A tryptophan on a β-strand, with a large ring for a binder to lean on, marks this site on RsfS, the ribosomal silencing factor from Myxococcia. Tyrosines, leucines and acidic side chains lie nearby. The binder is a nanobody, numbered sequentially along its chain rather than by an antibody scheme. Every structure and outcome here is a prediction, with no measured affinity behind it.

Target: MALAAAAAGLDKKAMGVEIIDVAGKVDYADYLVLMTGHADRHVAAIADAVDEALGKQGYHAISIEGLPRGQWVLIDFVDIVVHVFLAETRALYDLDGLWMDAKRVRVPGT

Starting nanobody: DVQLQESGGGLVQAGGSLRLSCAASGSLRRFLIVGWWRQAPGKEREFVARIDLLGGIKLADSVKGRFTISIDSAENTLALQMNRLKPEDTAVYYCFALRASEYWGQGTQVTVSS

Co-folded model of the target and the binder:
Amino acid sequence: MALAAAAAGLDKKAMGVEIIDVAGKVDYADYLVLMTGHADRHVAAIADAVDEALGKQGYHAISIEGLPRGQWVLIDFVDIVVHVFLAETRALYDLDGLWMDAKRVRVPGT
Amino acid sequence: DVQLQESGGGLVQAGGSLRLSCAASGSLRRFLIVGWWRQAPGKEREFVARIDLLGGIKLADSVKGRFTISIDSAENTLALQMNRLKPEDTAVYYCFALRASEYWGQGTQVTVSS
């Protein structure tokens, strides 16, 4: 599930693609899938591509937050949560600092 | 849509203690950051304390050793225990949560008299 989300984002030219393994550390999810777009429409396109790709595999989001604005889109698949950020939003909150020491899953093609 | 409601503010003498609570309409454990910010009259809103999704705690230097931040999962409340209060701590205290948007409470007044 997480690798499929990352692959869909990479197919749409997402930057900063990472998978954070948080299983057993938070109630939030088992994996966080992080991606960055360069503009609000790019963020929205990445998010739509992820939702469509996982939907074709039978995985349906329980919620999507941040559309149509495209500043920060969150797609909740329960076991994974996908975050698609505008670059300045990711920097504004120092979000990379939140998981700096967290375990990564290797993402092919990054 | 998430709603945040602060309580526990009031008037206290210097050296005293207060405990602020923030009730949330959704689970606090599902936010990337939850915390407290404050705004004194004529000043910009400033950071006080936060907890991140991995349980990491950060406090402003001005409150380290005096304030403690915590989440009560059973009550789904964010708490700020404020000890050894100073007149400089006088401000409106805002509950803050970050997920895909910023969520702010309406604020609770804390007044510390000398």

That tryptophan is the target's Trp72, and the nanobody meets it with both CDR1 and CDR3. Each mutant is built on and compared with the reference, the best design so far, initially the starting nanobody.

The first mutant combines L32F, L53Y and L98P. The binder's Leu32 (CDR1) touches target Tyr28, Trp72, His83 and Trp99, its Leu53 (CDR2) touches Tyr28, and its Leu98 (CDR3) touches Trp72 and Tyr93. The modelled interface is plausibly less stable. Both new rings reach the target's Leu32 and Leu98 but leave Tyr28, while the proline keeps the old partners. Binder Arg99 loses its salt bridge to target Asp76. Proline may constrain CDR3 awkwardly, but no change is isolated.

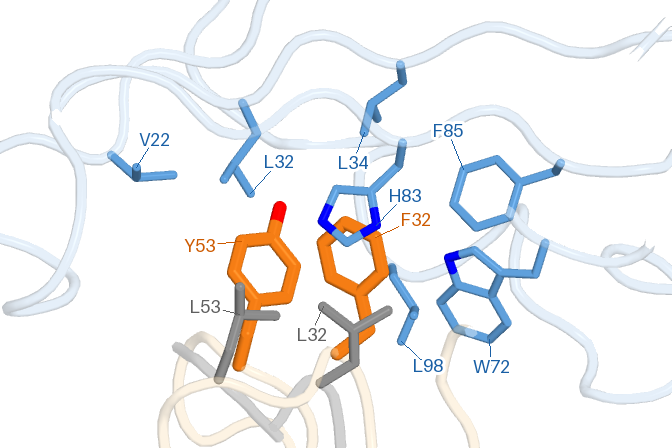
L32F and L53Y near target Leu32, Trp72, His83 and Leu98, with old side chains gray, new ones orange and target residues blue. Only one of the repeated predictions is pictured each time, with dashes for its possible hydrogen bonds; the discussion ignores those that don't recur across predictions.

Next come L53T, L54I, L98N and A100L. Besides the two leucines just described, these replace binder Leu54, which grazes target Val22, Lys25 and their neighbours, and binder Ala100, which rests on Trp72. With these in place, predicted binding is far weaker than for the reference. No reliable pose emerges; polar side chains at 53 and 98 may suit their aromatic partners poorly.

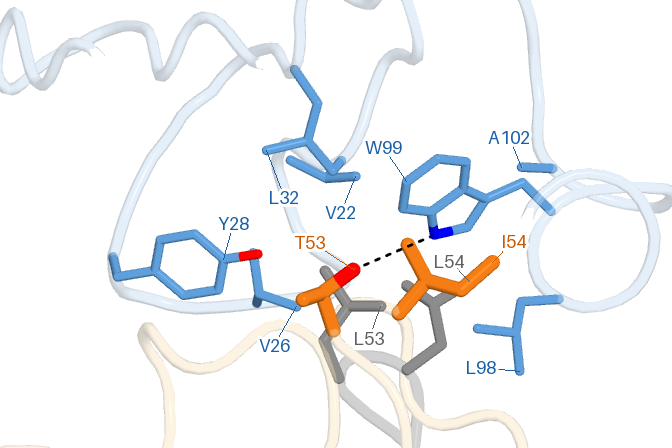
L54I and L53T near target Val22, Tyr28 and Trp99.

R30K, R99I and Y103G replace two arginines and a tyrosine with no steady contact. Binder Arg30 touches target Tyr28 and pairs with Asp76, while binder Arg99 pairs with Glu65 and Asp76 and lies against Leu74. Should the binder carry these changes, its affinity is expected to fall sharply. The model cannot place it confidently, perhaps because isoleucine cannot form salt bridges.

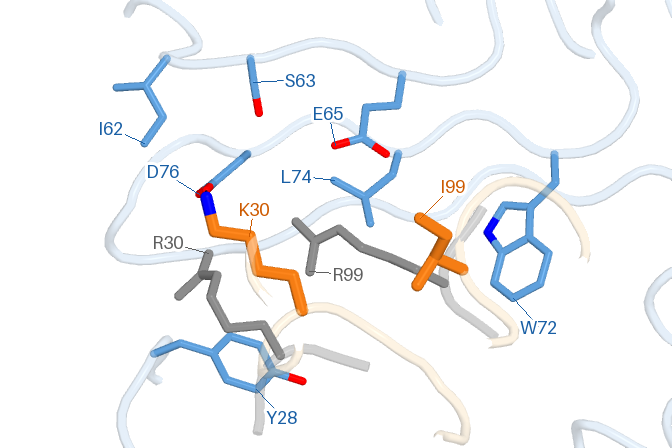
R30K and R99I near target Tyr28, Glu65 and Asp76.

L53T, L54Q, R99Y and E102M revisit three positions and replace binder Glu102, which hydrogen-bonds to target Tyr93. The predicted interface is plausibly less stable. The nanobody shifts, bringing its Tyr99 to target Asp27 and Tyr28 and its Met102 to Trp72, while its Leu32 leaves Trp72 and His83. The new contacts apparently do not repay the lost anchors.

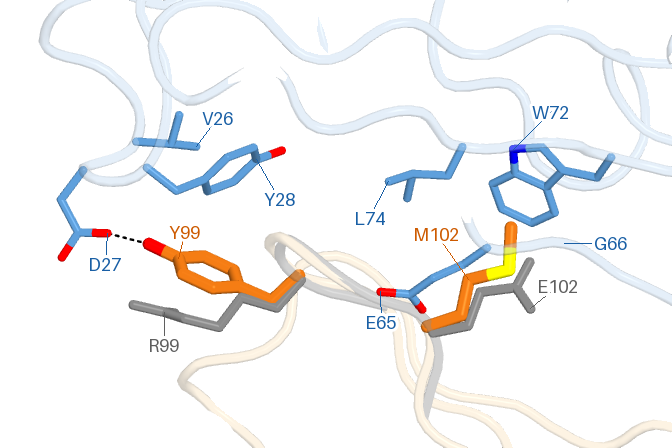
R99Y and E102M near target Asp27, Tyr28 and Trp72, with the old binder laid onto the new pose.

L32R, R50G, R99W and A100S alter the binder's two contacts with Trp72 at 32 and 100, its salt-bridging Arg99, and its Arg50, which brushes target Tyr93 and Leu98. With these changes, computed binding is much weaker. The pose is uncertain, though a charge buried among aromatic rings at 32 would probably be costly.

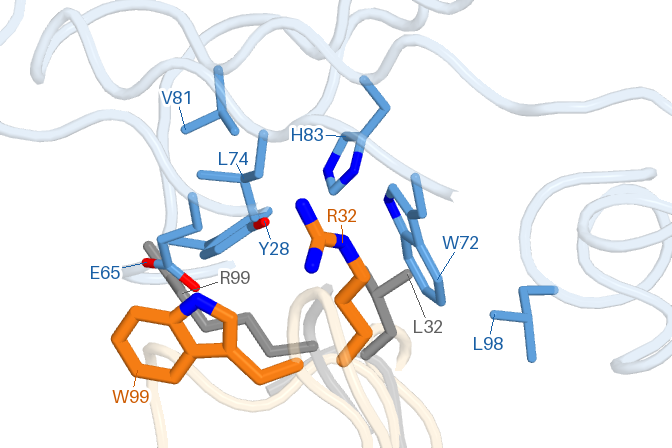
L32R and R99W near target Glu65, Trp72 and His83, with the mutant laid onto the reference pose.

In I33M, D52N, L53P and Y103D, binder Ile33 and Asp52 start against target Leu98, Leu53 against Tyr28, and Tyr103 without a steady partner. Should the binder carry this set, its predicted affinity falls. There is no dependable pose to explain why, although proline could distort CDR2.

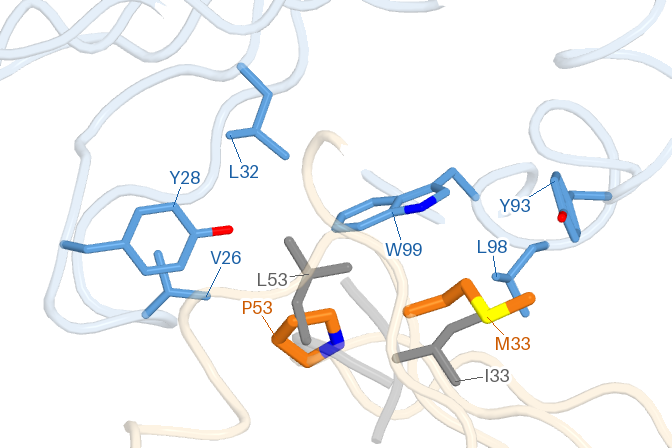
L53P and I33M near target Tyr28, Leu98 and Trp99.

L53F, I57T and S101R replace the binder leucine on target Tyr28 and two residues without steady contacts. The modelled interface is plausibly more stable, and all three changes enter the reference. Phe53 settles against target Val26, Leu32 and Trp99, whereas Thr57 stays clear and Arg101 only grazes Trp72. Filling that hydrophobic patch is the likeliest benefit, although it is not tested alone. Binder Arg99 loses Asp76 here too, so that bridge seems dispensable.

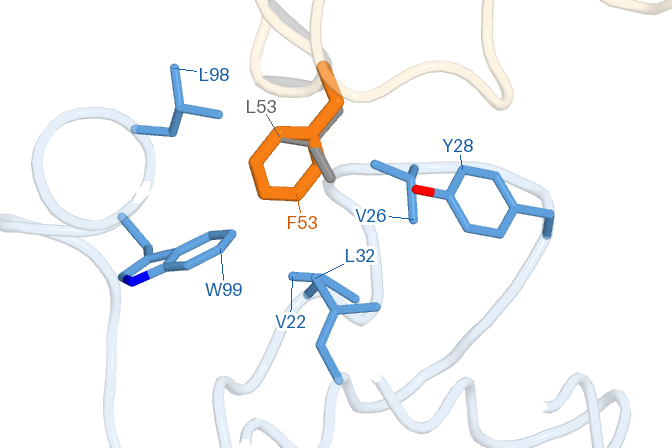
L53F near target Val26, Leu32 and Trp99.

R29N, R99S and Y103E replace binder Arg99, still paired with target Glu65, along with Arg29 and Tyr103, which skim Tyr28 and Glu65 respectively. With them in place, predicted binding is weaker than for the reference. Ser99 makes only glancing contacts and Glu103 no steady ones. Serine probably lacks both the reach and the charge for Glu65.

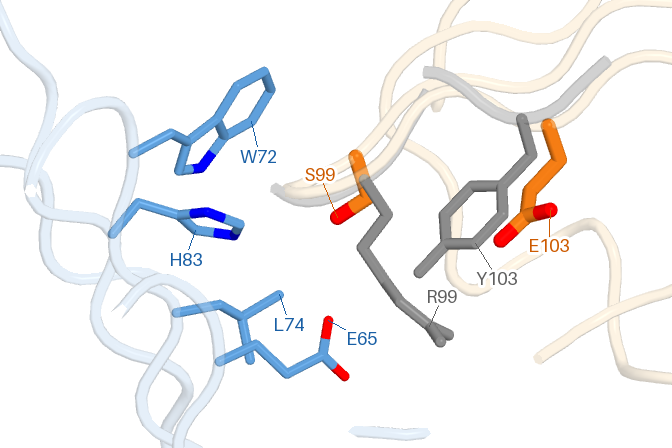
R99S and Y103E near target Glu65, Trp72 and Leu74.

R30M, L54R and R99N remove the binder arginines on target Tyr28 and Glu65 and replace the leucine grazing Lys25. Should the binder carry them, its affinity is expected to drop steeply. No convincing pose results. Losing the Glu65 bridge and putting a positive charge near Lys25 could both contribute.

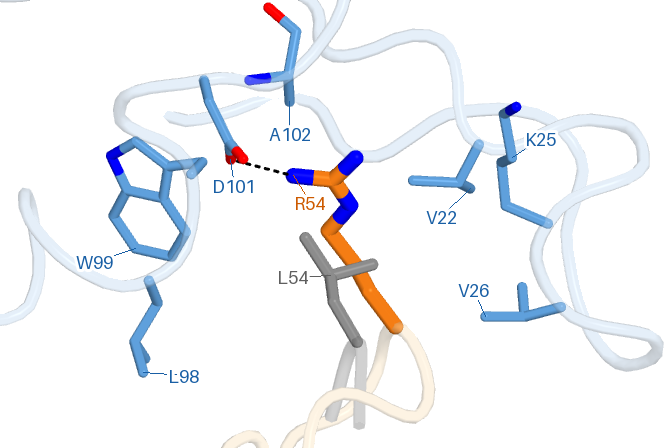
L54R near target Val22, Lys25 and Trp99.

R30F, I33L, D52G and L98M follow. Binder Arg30 lies on target Tyr28, Ile33 and Asp52 on target Leu98, and the binder's own Leu98 on Trp72 and Tyr93. The computed interface is plausibly more stable, making this the reference. Phe30, Leu33 and Met98 keep their predecessors' partners, while Gly52 hardly touches. Binder Arg29 now pairs with target Asp27, and framework Trp37 meets Tyr93. Better nonpolar fit and removal of an acid beside a leucine may both help, but credit cannot be divided.

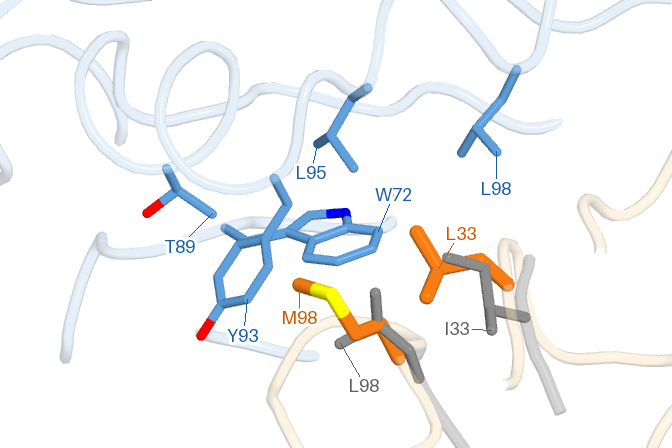
L98M and I33L near target Trp72, Tyr93 and Leu98.

F96L alone replaces a CDR3 ring with no steady target contact. With it in place, predicted binding is stronger, and the change is kept. Leu96 packs against target Tyr93, suggesting that the smaller, branched side chain fits better there. The gain comes even though binder Arg50 loses its polar links to Tyr93 and Asp94, and binder Arg101 approaches the like-charged target Arg69.

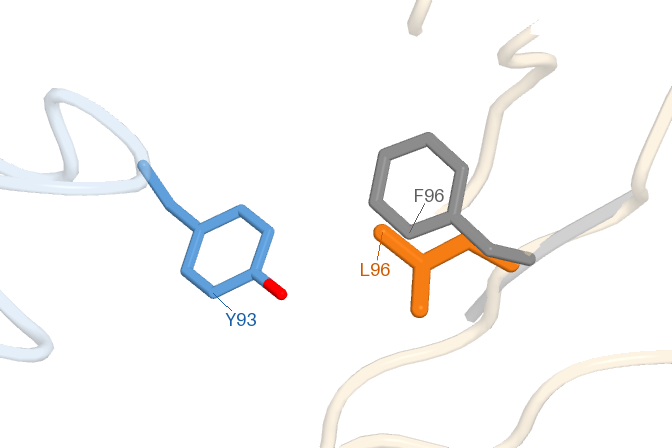
F96L beside target Tyr93.

Now take F30Q, L32Y, F53I and A100L. Binder Phe30 touches target Tyr28; Leu32 touches Trp72, His83 and Phe85; Phe53 touches Ile20, Leu32, Leu98 and Trp99; and Ala100 touches Glu65. Should the binder carry all four, its predicted affinity falls greatly. No trustworthy pose remains, possibly because several packed surfaces are reshaped at once.

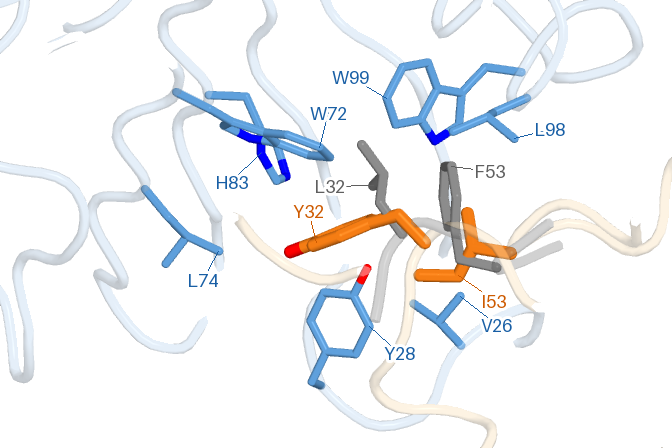
L32Y and F53I near target Trp72, His83 and Trp99.

L33F, R50S, L54I and E102M affect binder Leu33 and Arg50, both on target Leu98, the lightly touching Leu54, and Glu102 on Tyr93. The modelled interface is plausibly far less stable. Placement is again uncertain, so crowding at 33 and the loss of Glu102's hydrogen bond are only candidate explanations.

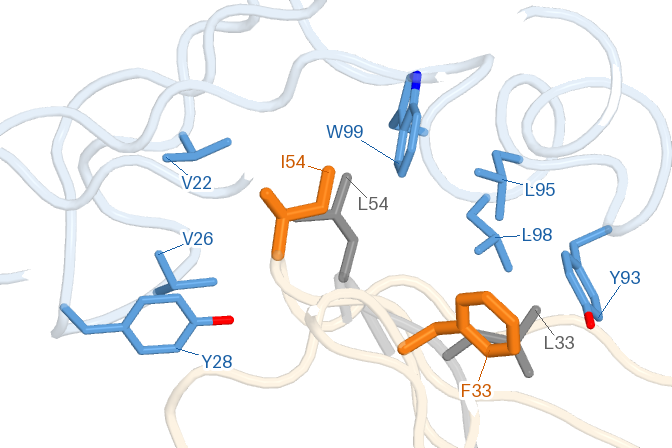
L54I and L33F near target Val22, Tyr93 and Leu98.

L54W alone enlarges the binder residue skimming target Val22, Lys25, Trp99 and Ala102. With it in place, computed binding is far weaker. The tryptophan packs against all of these, plus Ile20 and Leu98, but binder Phe53 loses target Leu98 and Trp99. The bulky ring seems to dislodge its neighbour: added contact need not mean better fit.

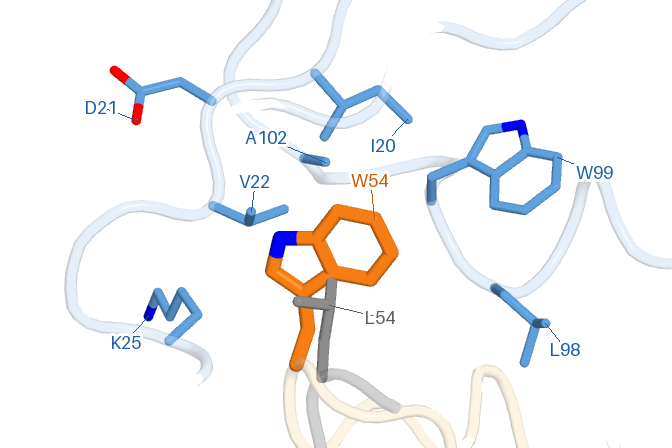
L54W near target Ile20, Val22, Lys25 and Trp99.

K58R swaps the CDR2 lysine that pairs with target Asp94. Should the binder carry it, affinity is expected to hold roughly steady, so the reference keeps lysine. Arginine preserves the salt bridge, and binder Arg50 gains hydrogen bonds to the target backbone without evident benefit. Either positive side chain appears to serve.

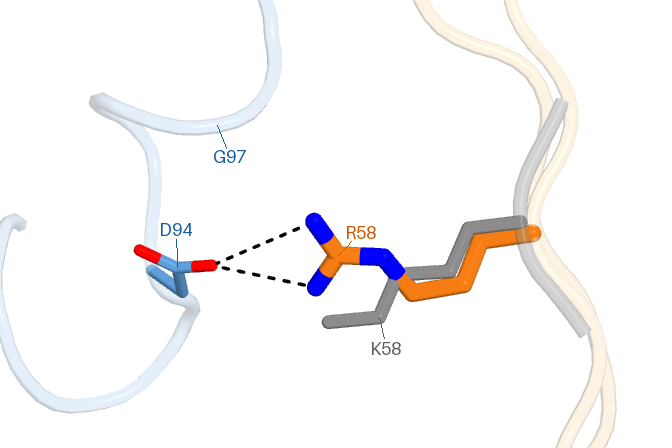
K58R near target Asp94 and Gly97.

R101H replaces the CDR3 arginine lying near target Arg69. The predicted interface is plausibly less stable. Histidine hydrogen-bonds to Arg69 and should ease the repulsion, so the contacts do not explain this loss.

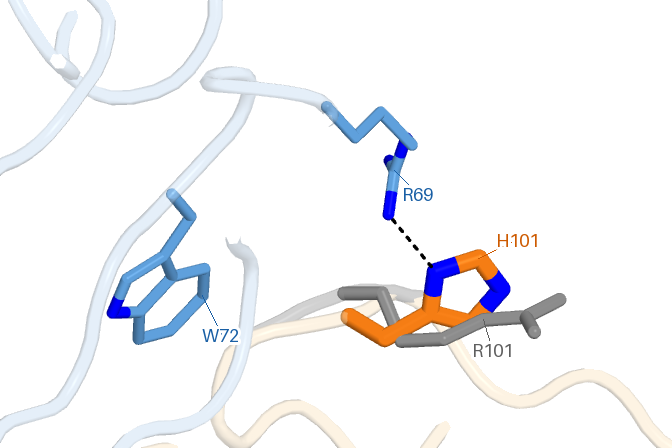
R101H near target Arg69 and Trp72.

The best design overall carries R30F, I33L, D52G, L53F, I57T, F96L, L98M and S101R. It has a confidently modelled interface and is predicted to bind far better than the starting nanobody.

Final nanobody: DVQLQESGGGLVQAGGSLRLSCAASGSLRFFLLVGWWRQAPGKEREFVARIGFLGGTKLADSVKGRFTISIDSAENTLALQMNRLKPEDTAVYYCLAMRAREYWGQGTQVTVSS

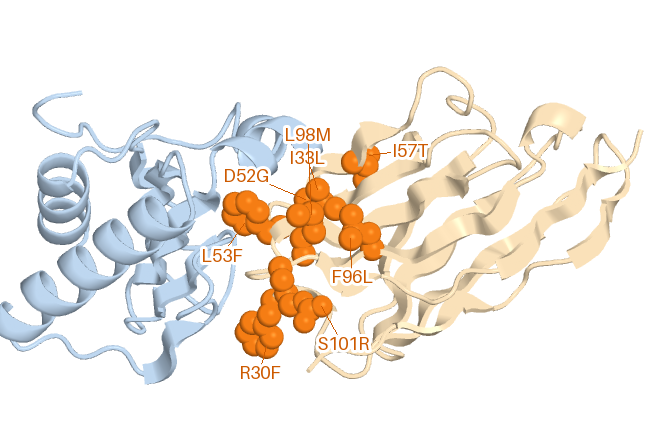
The final complex, with the target pale blue, the binder pale orange and side chains that differ from the start as orange spheres.

For this target, the predictions favor a well-fitted nonpolar core. Binder Leu32 and Met98 cover target Trp72, while Leu96, Met98 and Trp37 surround Tyr93. Binder Phe30 lies on target Tyr28, Leu33 on Leu98, and Phe53 in the patch around Trp99. Around this core, they favor binder Arg99 facing Glu65, Arg29 facing Asp27, lysine or arginine at 58 facing Asp94, and Glu102 hydrogen-bonding to Tyr93.

Single changes favor leucine over phenylalanine at binder position 96, and argue against tryptophan at 54 and histidine at 101. Replacing Leu32, Arg99 or Glu102 also looks unwise, though that evidence comes only from mutants with several changes.